Fitting a nanobody to a helical patch on a VapC toxin

The surface this nanobody covers is formed by three helical stretches and adjoining loops, with a mix of aliphatic, polar and charged side chains. It belongs to a VapC family toxin from a type II toxin-antitoxin system of Alphaproteobacteria. All structures and outcomes here are computed, and none has been checked by experiment.

Target: MIVVDTSVWIDFIRAGGRASIEPFAELSEQLLLHDFVVGELALGNFRDRRSAFRKLAGVFPAPTASTRIVRELIETQRLHSTGIGYVDVHLLASTLLVEGGRLWTRDKRLGVVAGRLGIRAEIE

Starting nanobody: QVQLQESGGGLVQAGGSLRLSCAASGSDSNVLKETWYRQAPGKQREWVATMVLGVGPLYASSVEGRFTLSRDNAKNTVYLQMNSLKPEDTAVYYCNLLEGAGNYWGQGTQVTVSS

This is the structural model for those sequences.
Amino acid sequence: MIVVDTSVWIDFIRAGGRASIEPFAELSEQLLLHDFVVGELALGNFRDRRSAFRKLAGVFPAPTASTRIVRELIETQRLHSTGIGYVDVHLLASTLLVEGGRLWTRDKRLGVVAGRLGIRAEIE
Amino acid sequence: QVQLQESGGGLVQAGGSLRLSCAASGSDSNVLKETWYRQAPGKQREWVATMVLGVGPLYASSVEGRFTLSRDNAKNTVYLQMNSLKPEDTAVYYCNLLEGAGNYWGQGTQVTVSS
Repeated sequence: MIVVDTSVWIDFIRAGGRASIEPFAELSEQLLLHDFVVGELALGNFRDRRSAFRKLAGVFPAPTASTRIVRELIETQRLHSTGIGYVDVHLLASTLLVEGGRLWTRDKRLGVVAGRLGIRAEIE
Repeated sequence: QVQLQESGGGLVQAGGSLRLSCAASGSDSNVLKETWYRQAPGKQREWVATMVLGVGPLYASSVEGRFTLSRDNAKNTVYLQMNSLKPEDTAVYYCNLLEGAGNYWGQGTQVTVSS
């Protein structure tokens, strides 16, 4: 199962079905959508918002981690010095809660942290 | 290097109990996730239980209510308490540990539940 970061979703929406979404179509039943990613996308400025959110409606939800798990992750993994945001940490924590979970991101900082935790999806 | 040693397996009658241990050596206590799997002869490996950062645990539906996952941080050891054992619980049980980028496996411990 693959938790998909906001950066990947933005690229997919802006590409409108180009090559950057080919792995998405092939992996569609493995993808998980995090509620906080939905929130970040909702703040975005997209040309066709209705079409974008229609595509999201069919994606299975990722579990939302408790704030206790998120704070433990920050402290034990020393994430306070990595430059990633609070939503990014929620994505990492949710990925850990998923059996065989991997995080798909195109954000460089989050990708480095996910790699350090051994949960980065090896997708393009 | 992290090395995992499972123990506590054995032969037990149906309805009985066992406690499996997974002791980690070479770990610096930066464990993200501990998972138990099991594999019966001729079957695929099956997920049993998971603990994330000492929080959870999560269980497979086939064992929920009967199995309990716990951790002793002082001993760097994870326990799987298995109660009300059934013949279908017969398998080799494997401990898996995610620590940093490292994904480590024990060699397994045999659990045999006789009817």

Numbering runs sequentially along each chain, without an antibody scheme. Initially, binder CDR1 meets target Gln77, Leu96, Val98 and Leu117, while CDR2 lies against Ile69, Glu72, Leu73, Leu96 and Leu97. The framework contacts target Glu99, and CDR3 reaches Arg116. Each candidate is made from, and compared with, the best design so far, called the baseline. All mutations are in the binder.

1. The CDR3 mutation p.Ala101Pro is predicted to be helpful and enters the baseline. Ala101 makes a backbone hydrogen bond with target Arg116, whereas proline only brushes the stretch from Gly115 to Gly118. The contacts do not explain the gain, though proline may usefully stiffen the loop.

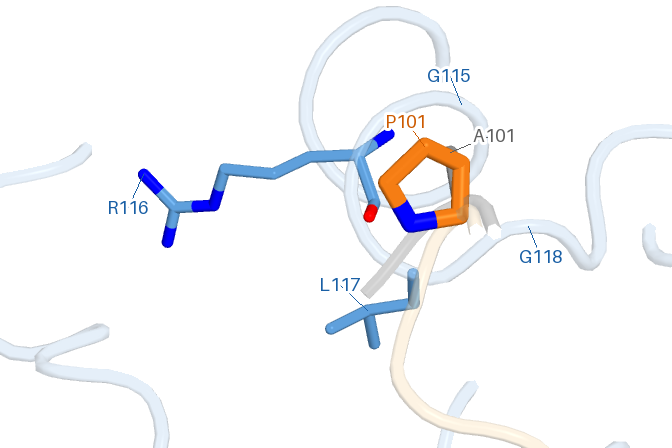
Binder p.Ala101Pro, with the old side chain gray, the new one orange, and target Gly115 to Gly118 blue. In every panel, a dashed line is a polar contact in that particular model; some don't hold up in repeat predictions, and the text doesn't count them.

2. Together, p.Val55Leu and p.Gly56Lys in CDR2 are strongly favored by the calculation, and both are kept. Leu55 retains valine's contacts with target Arg68 and Ile69 and adds Glu72. Lys56 lies against target Ile69 and Leu97, where glycine has no stable contact, and binder Leu58 now reaches Leu97 too. Better coverage of these nonpolar residues plausibly outweighs some packing lost by binder Tyr37 and Leu53, but neither mutation can be credited alone.

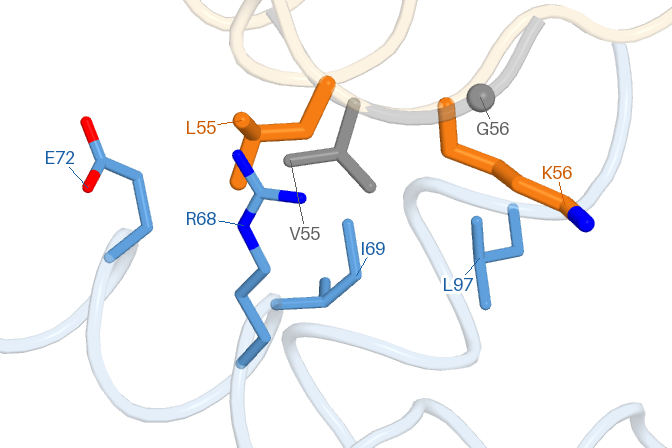
Binder p.Val55Leu and p.Gly56Lys beside target Arg68, Ile69, Glu72 and Leu97.

3. The pair p.Ser29Val and p.Leu55Tyr is predicted to be very harmful. Tyr55 keeps leucine's partners and adds a hydrogen bond to target Glu72, but binder Lys56 loses target Leu97, and Val29 gives up serine's faint contact with Thr76 and Gln77. The larger ring may shift CDR2 at a cost the new bond cannot repay.

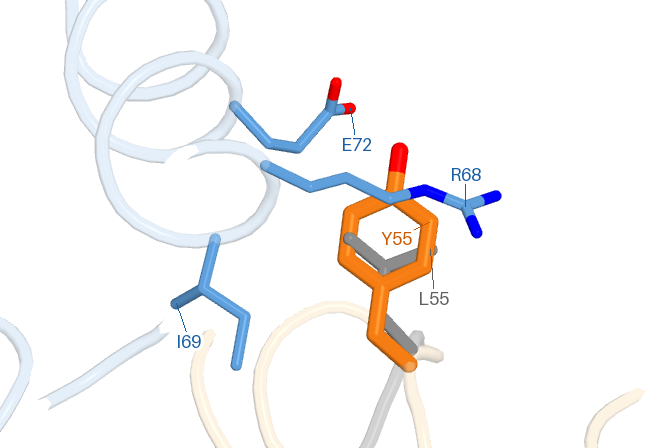
Binder p.Leu55Tyr with target Arg68, Ile69 and Glu72.

4. Combining p.Val31Thr with p.Val52Glu is strongly disfavored by the calculation. The candidate cannot be placed reliably on the target. In the baseline, Val31 only grazes target Gln77, while Val52 rests on Leu96 and Leu97. Pushing a carboxylate against two leucines is the likelier problem, although the mutations are not tested separately.

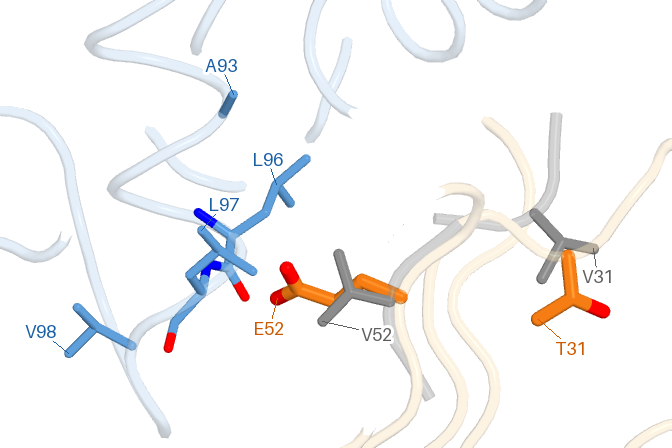
Binder p.Val52Glu and p.Val31Thr, overlaid on the baseline pose, near target Ala93, Leu96, Leu97 and Val98.

5. The calculation disfavors p.Ser29Pro with p.Leu58Met. Methionine touches target Leu97 as leucine does, and Pro29 has no lasting contact. Elsewhere, binder Asn30 gains a hydrogen bond to target Gln77 and binder Leu53 reaches Glu72, but binder Leu32 and Lys56 lose target Leu96 and Leu97, respectively. Those nonpolar losses may matter more.

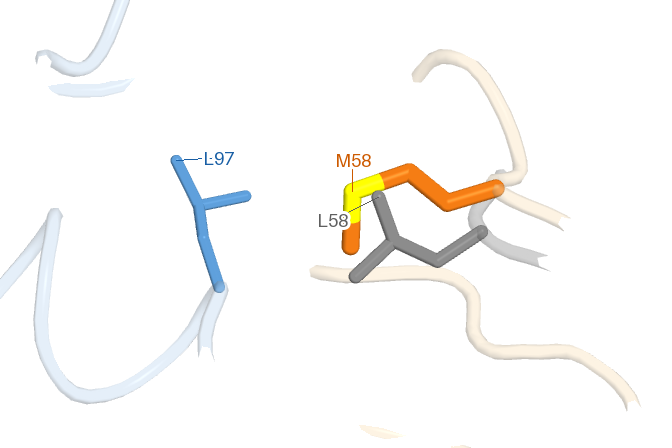
Binder p.Leu58Met next to target Leu97.

6. A candidate carrying p.Pro57Leu and p.Glu99Tyr is favored by the calculation and becomes the baseline. Neither binder position holds a steady contact before or after, although binder Asn30 now settles against target Thr76. The benefit is presumably indirect, perhaps through loop shape or the removal of a negative charge.

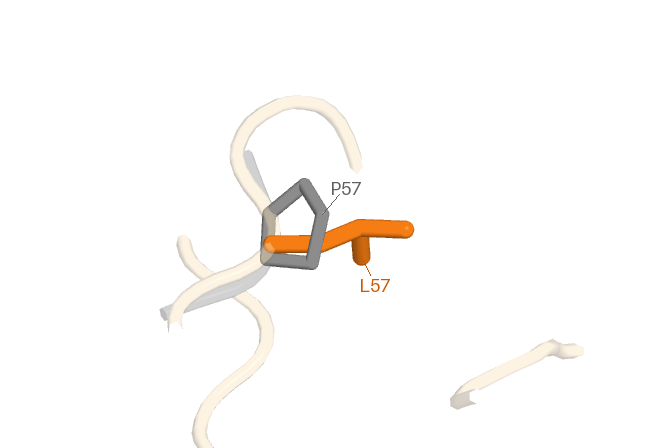
Binder p.Pro57Leu, with no target residue near enough to draw.

7. Introducing p.Val31Pro and p.Leu55Ile is predicted to be harmful. Ile55 keeps the same target partners, and position 31 stays out of contact. Binder Gly100 gains a backbone hydrogen bond with target Gly118, but in CDR1, Asn30 loses target Thr76 and Gln77, and Leu32 loses Leu96. This pattern suggests that proline distorts CDR1, without clearing isoleucine.

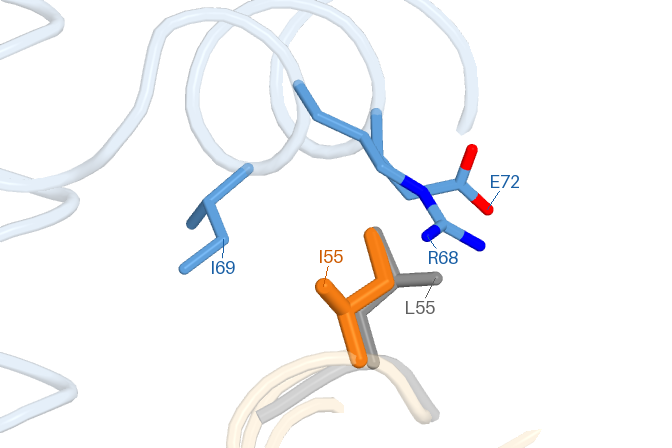
Binder p.Leu55Ile beside target Arg68, Ile69 and Glu72.

8. With p.Leu55Glu and p.Gly100Tyr, the candidate is heavily disfavored by the calculation. Glu55 trades leucine's packing for a salt bridge to target Arg68, and binder Lys56 also leaves Ile69. Tyr100 leans on target Arg116, which glycine only skims. An ion pair may be poor compensation for uncovering Ile69, though the tyrosine could share the blame.

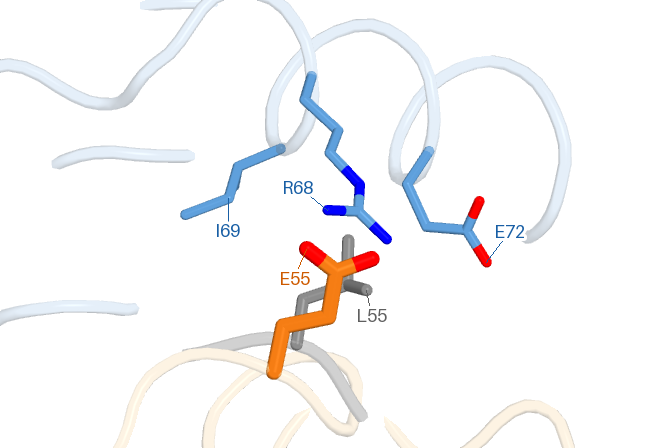
Binder p.Leu55Glu with target Arg68, Ile69 and Glu72.

9. The mutations p.Leu32Phe and p.Leu58Tyr are predicted to do major harm. No dependable binding arrangement emerges. In the baseline, Leu32 fits among target Gln77, Leu96 and Leu117, and Leu58 meets Leu97, so an aromatic ring may be too bulky at one or both sites.

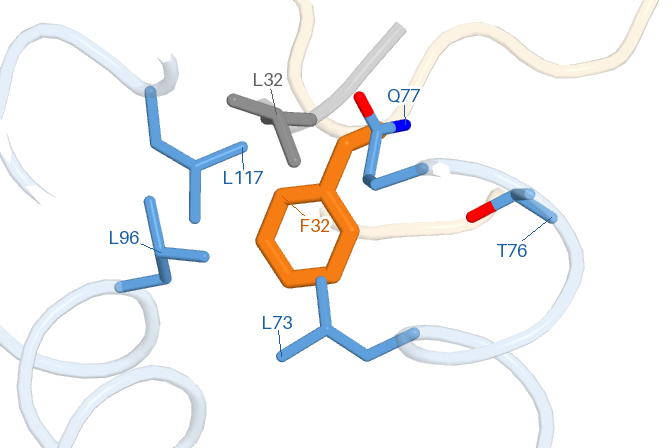
Binder p.Leu32Phe among target Leu73, Thr76, Gln77, Leu96 and Leu117.

10. The calculation strongly disfavors p.Leu58Ala plus p.Pro101Leu. Ala58 no longer reaches target Leu97, while Leu101 replaces proline's light contacts with packing against Arg116. Lost nonpolar coverage, a looser CDR3, or both could be responsible.

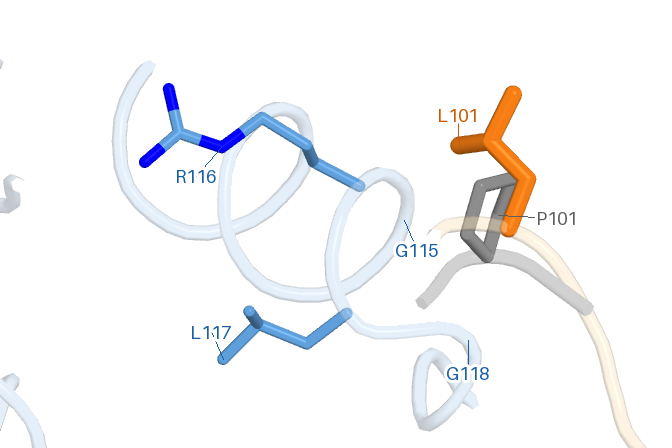
Binder p.Pro101Leu alongside target Gly115 to Gly118.

11. On its own, p.Asn30Thr is predicted to be harmful. Threonine still contacts target Thr76, but the backbone hydrogen bond to Gln77 disappears. A side chain can influence where its backbone sits, and that lost bond is a reasonable explanation.

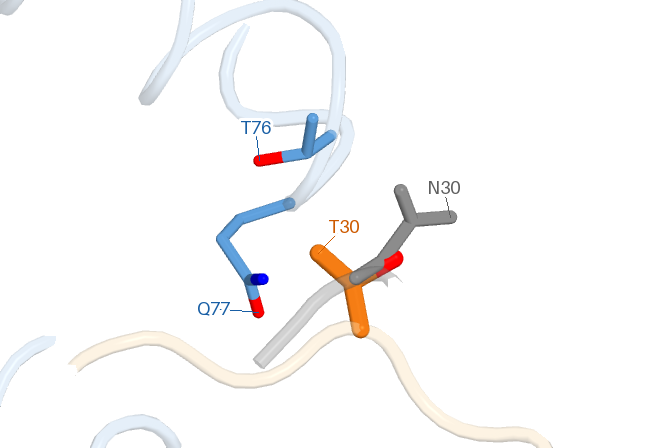
Binder p.Asn30Thr near target Thr76 and Gln77.

12. Pairing p.Asn30Ala with p.Lys56Tyr is sharply disfavored by the calculation. Ala30 keeps only a glancing contact with target Gln77. Tyr56 covers target Ile69 and Leu97 as lysine does, yet binder Leu32 loses Leu96 and binder Leu58 loses Leu97. A new backbone hydrogen bond between binder Gly100 and target Gly118 apparently cannot offset losses in both CDR1 and CDR2.

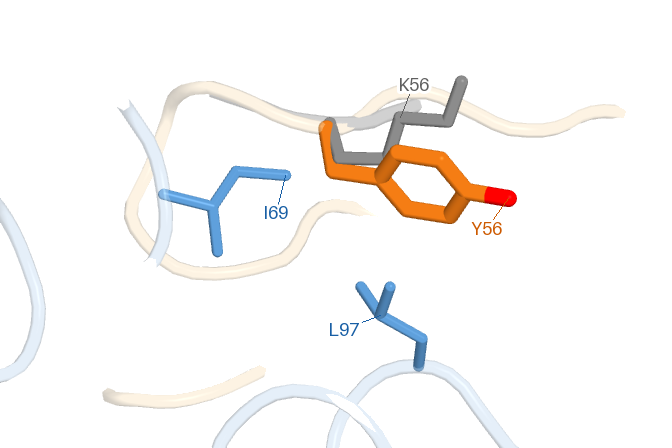
Binder p.Lys56Tyr with target Ile69 and Leu97.

13. The single mutation p.Gly100Ile is predicted to be very harmful. Isoleucine presses against target Arg116 and Leu117, which glycine hardly touches, but binder Asn30 loses both its Thr76 contact and its backbone bond to Gln77. Added bulk in CDR3 may lever CDR1 out of place.

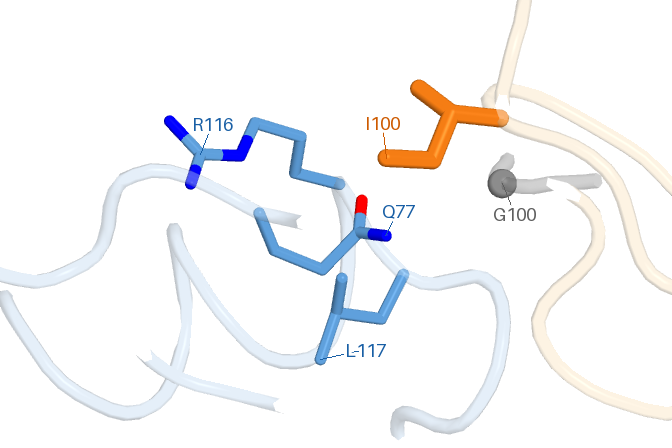
Binder p.Gly100Ile beside target Gln77, Arg116 and Leu117.

14. The isomer swap p.Leu53Ile is disfavored by the calculation. Leu53 sits against target Leu73, and isoleucine keeps that contact while adding Ile69 and Glu72. The contacts alone do not account for the result; branching nearer the backbone may fit this spot less comfortably.

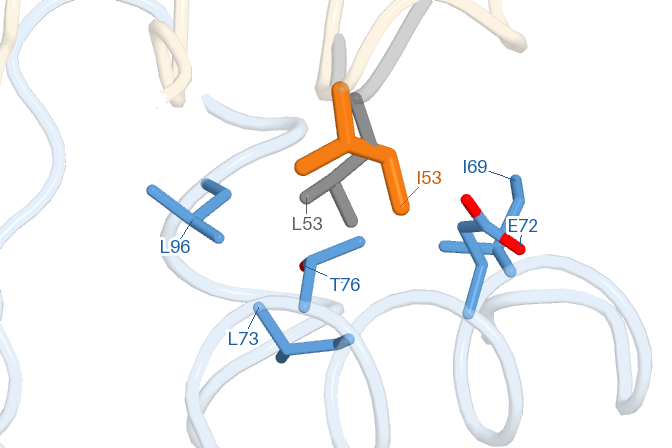
Binder p.Leu53Ile among target Ile69, Glu72, Leu73, Thr76 and Leu96.

15. Making p.Lys33Asn and p.Leu53Arg together is predicted to be severely harmful. The nanobody's placement becomes uncertain. In the baseline, Lys33 lies along target Leu96 and hydrogen bonds to the backbone of Leu96 and Val98. Asparagine is probably too short to do the same, and arginine would bring a charge toward nonpolar target Leu73. Either could explain the outcome.

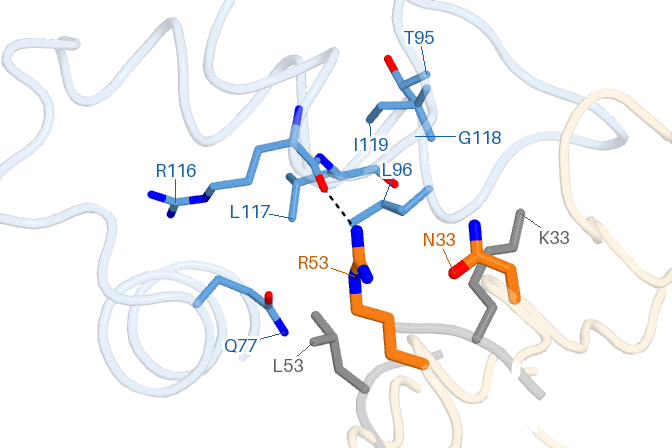
Binder p.Lys33Asn and p.Leu53Arg, with target residues including Gln77, Thr95, Leu96 and Leu117.

16. The calculation disfavors p.Gly100Asn. Asparagine adds a hydrogen bond to target Gln77 and firmer contact with Arg116, while binder Asn30 loses Thr76. As with isoleucine, a side chain here seems to gain local contacts at the expense of the wider fit.

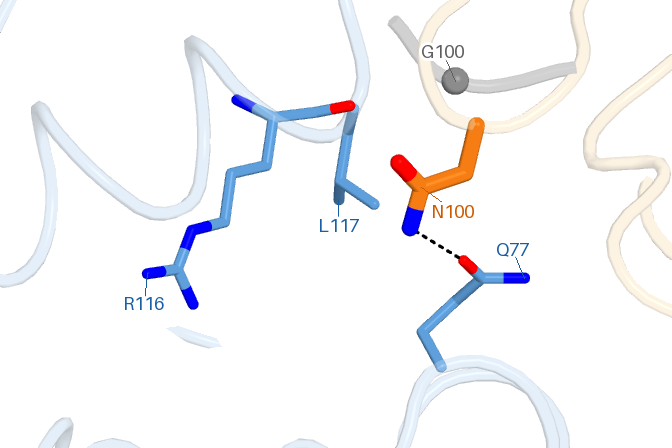
Binder p.Gly100Asn near target Gln77, Arg116 and Leu117.

The best design overall is candidate 6, which carries p.Val55Leu, p.Gly56Lys, p.Pro57Leu, p.Glu99Tyr and p.Ala101Pro. The calculation strongly favors it over the starting nanobody.

Final nanobody: QVQLQESGGGLVQAGGSLRLSCAASGSDSNVLKETWYRQAPGKQREWVATMVLGLKLLYASSVEGRFTLSRDNAKNTVYLQMNSLKPEDTAVYYCNLLYGPGNYWGQGTQVTVSS

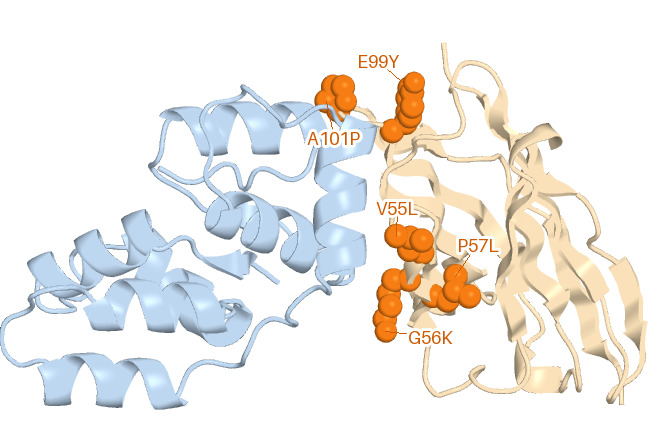
The final complex, with the target pale blue, the binder pale orange, and side chains that differ from the start as orange spheres.

Against this target, the predictions favor covering Ile69, Leu73, Leu96, Leu97 and Leu117 with aliphatic side chains of the right shape. Binder Leu32, Val52, Leu53, Leu55 and Leu58 supply them, helped by the long chain of Lys56. Polar anchors surround that core: binder Asn30 makes a backbone hydrogen bond to target Gln77, and binder Lys33 bonds to the backbone of target Leu96 and Val98. Framework Tyr37 and Trp47, never varied, hold target Glu99.

Single mutations support Asn30 over threonine, Leu53 over isoleucine, Pro101 over alanine, and glycine at position 100. The other preferences, including the noncontacting Leu57 and Tyr99, rest on paired mutations and are less certain. With that caveat, the predictions argue against charges at binder positions 52, 53 and 55, aromatic rings at 32, 55, 56 and 58, and shorter side chains at 33 and 58. They also favor checking the whole interface after each mutation, since a new hydrogen bond or salt bridge often comes with lost packing elsewhere.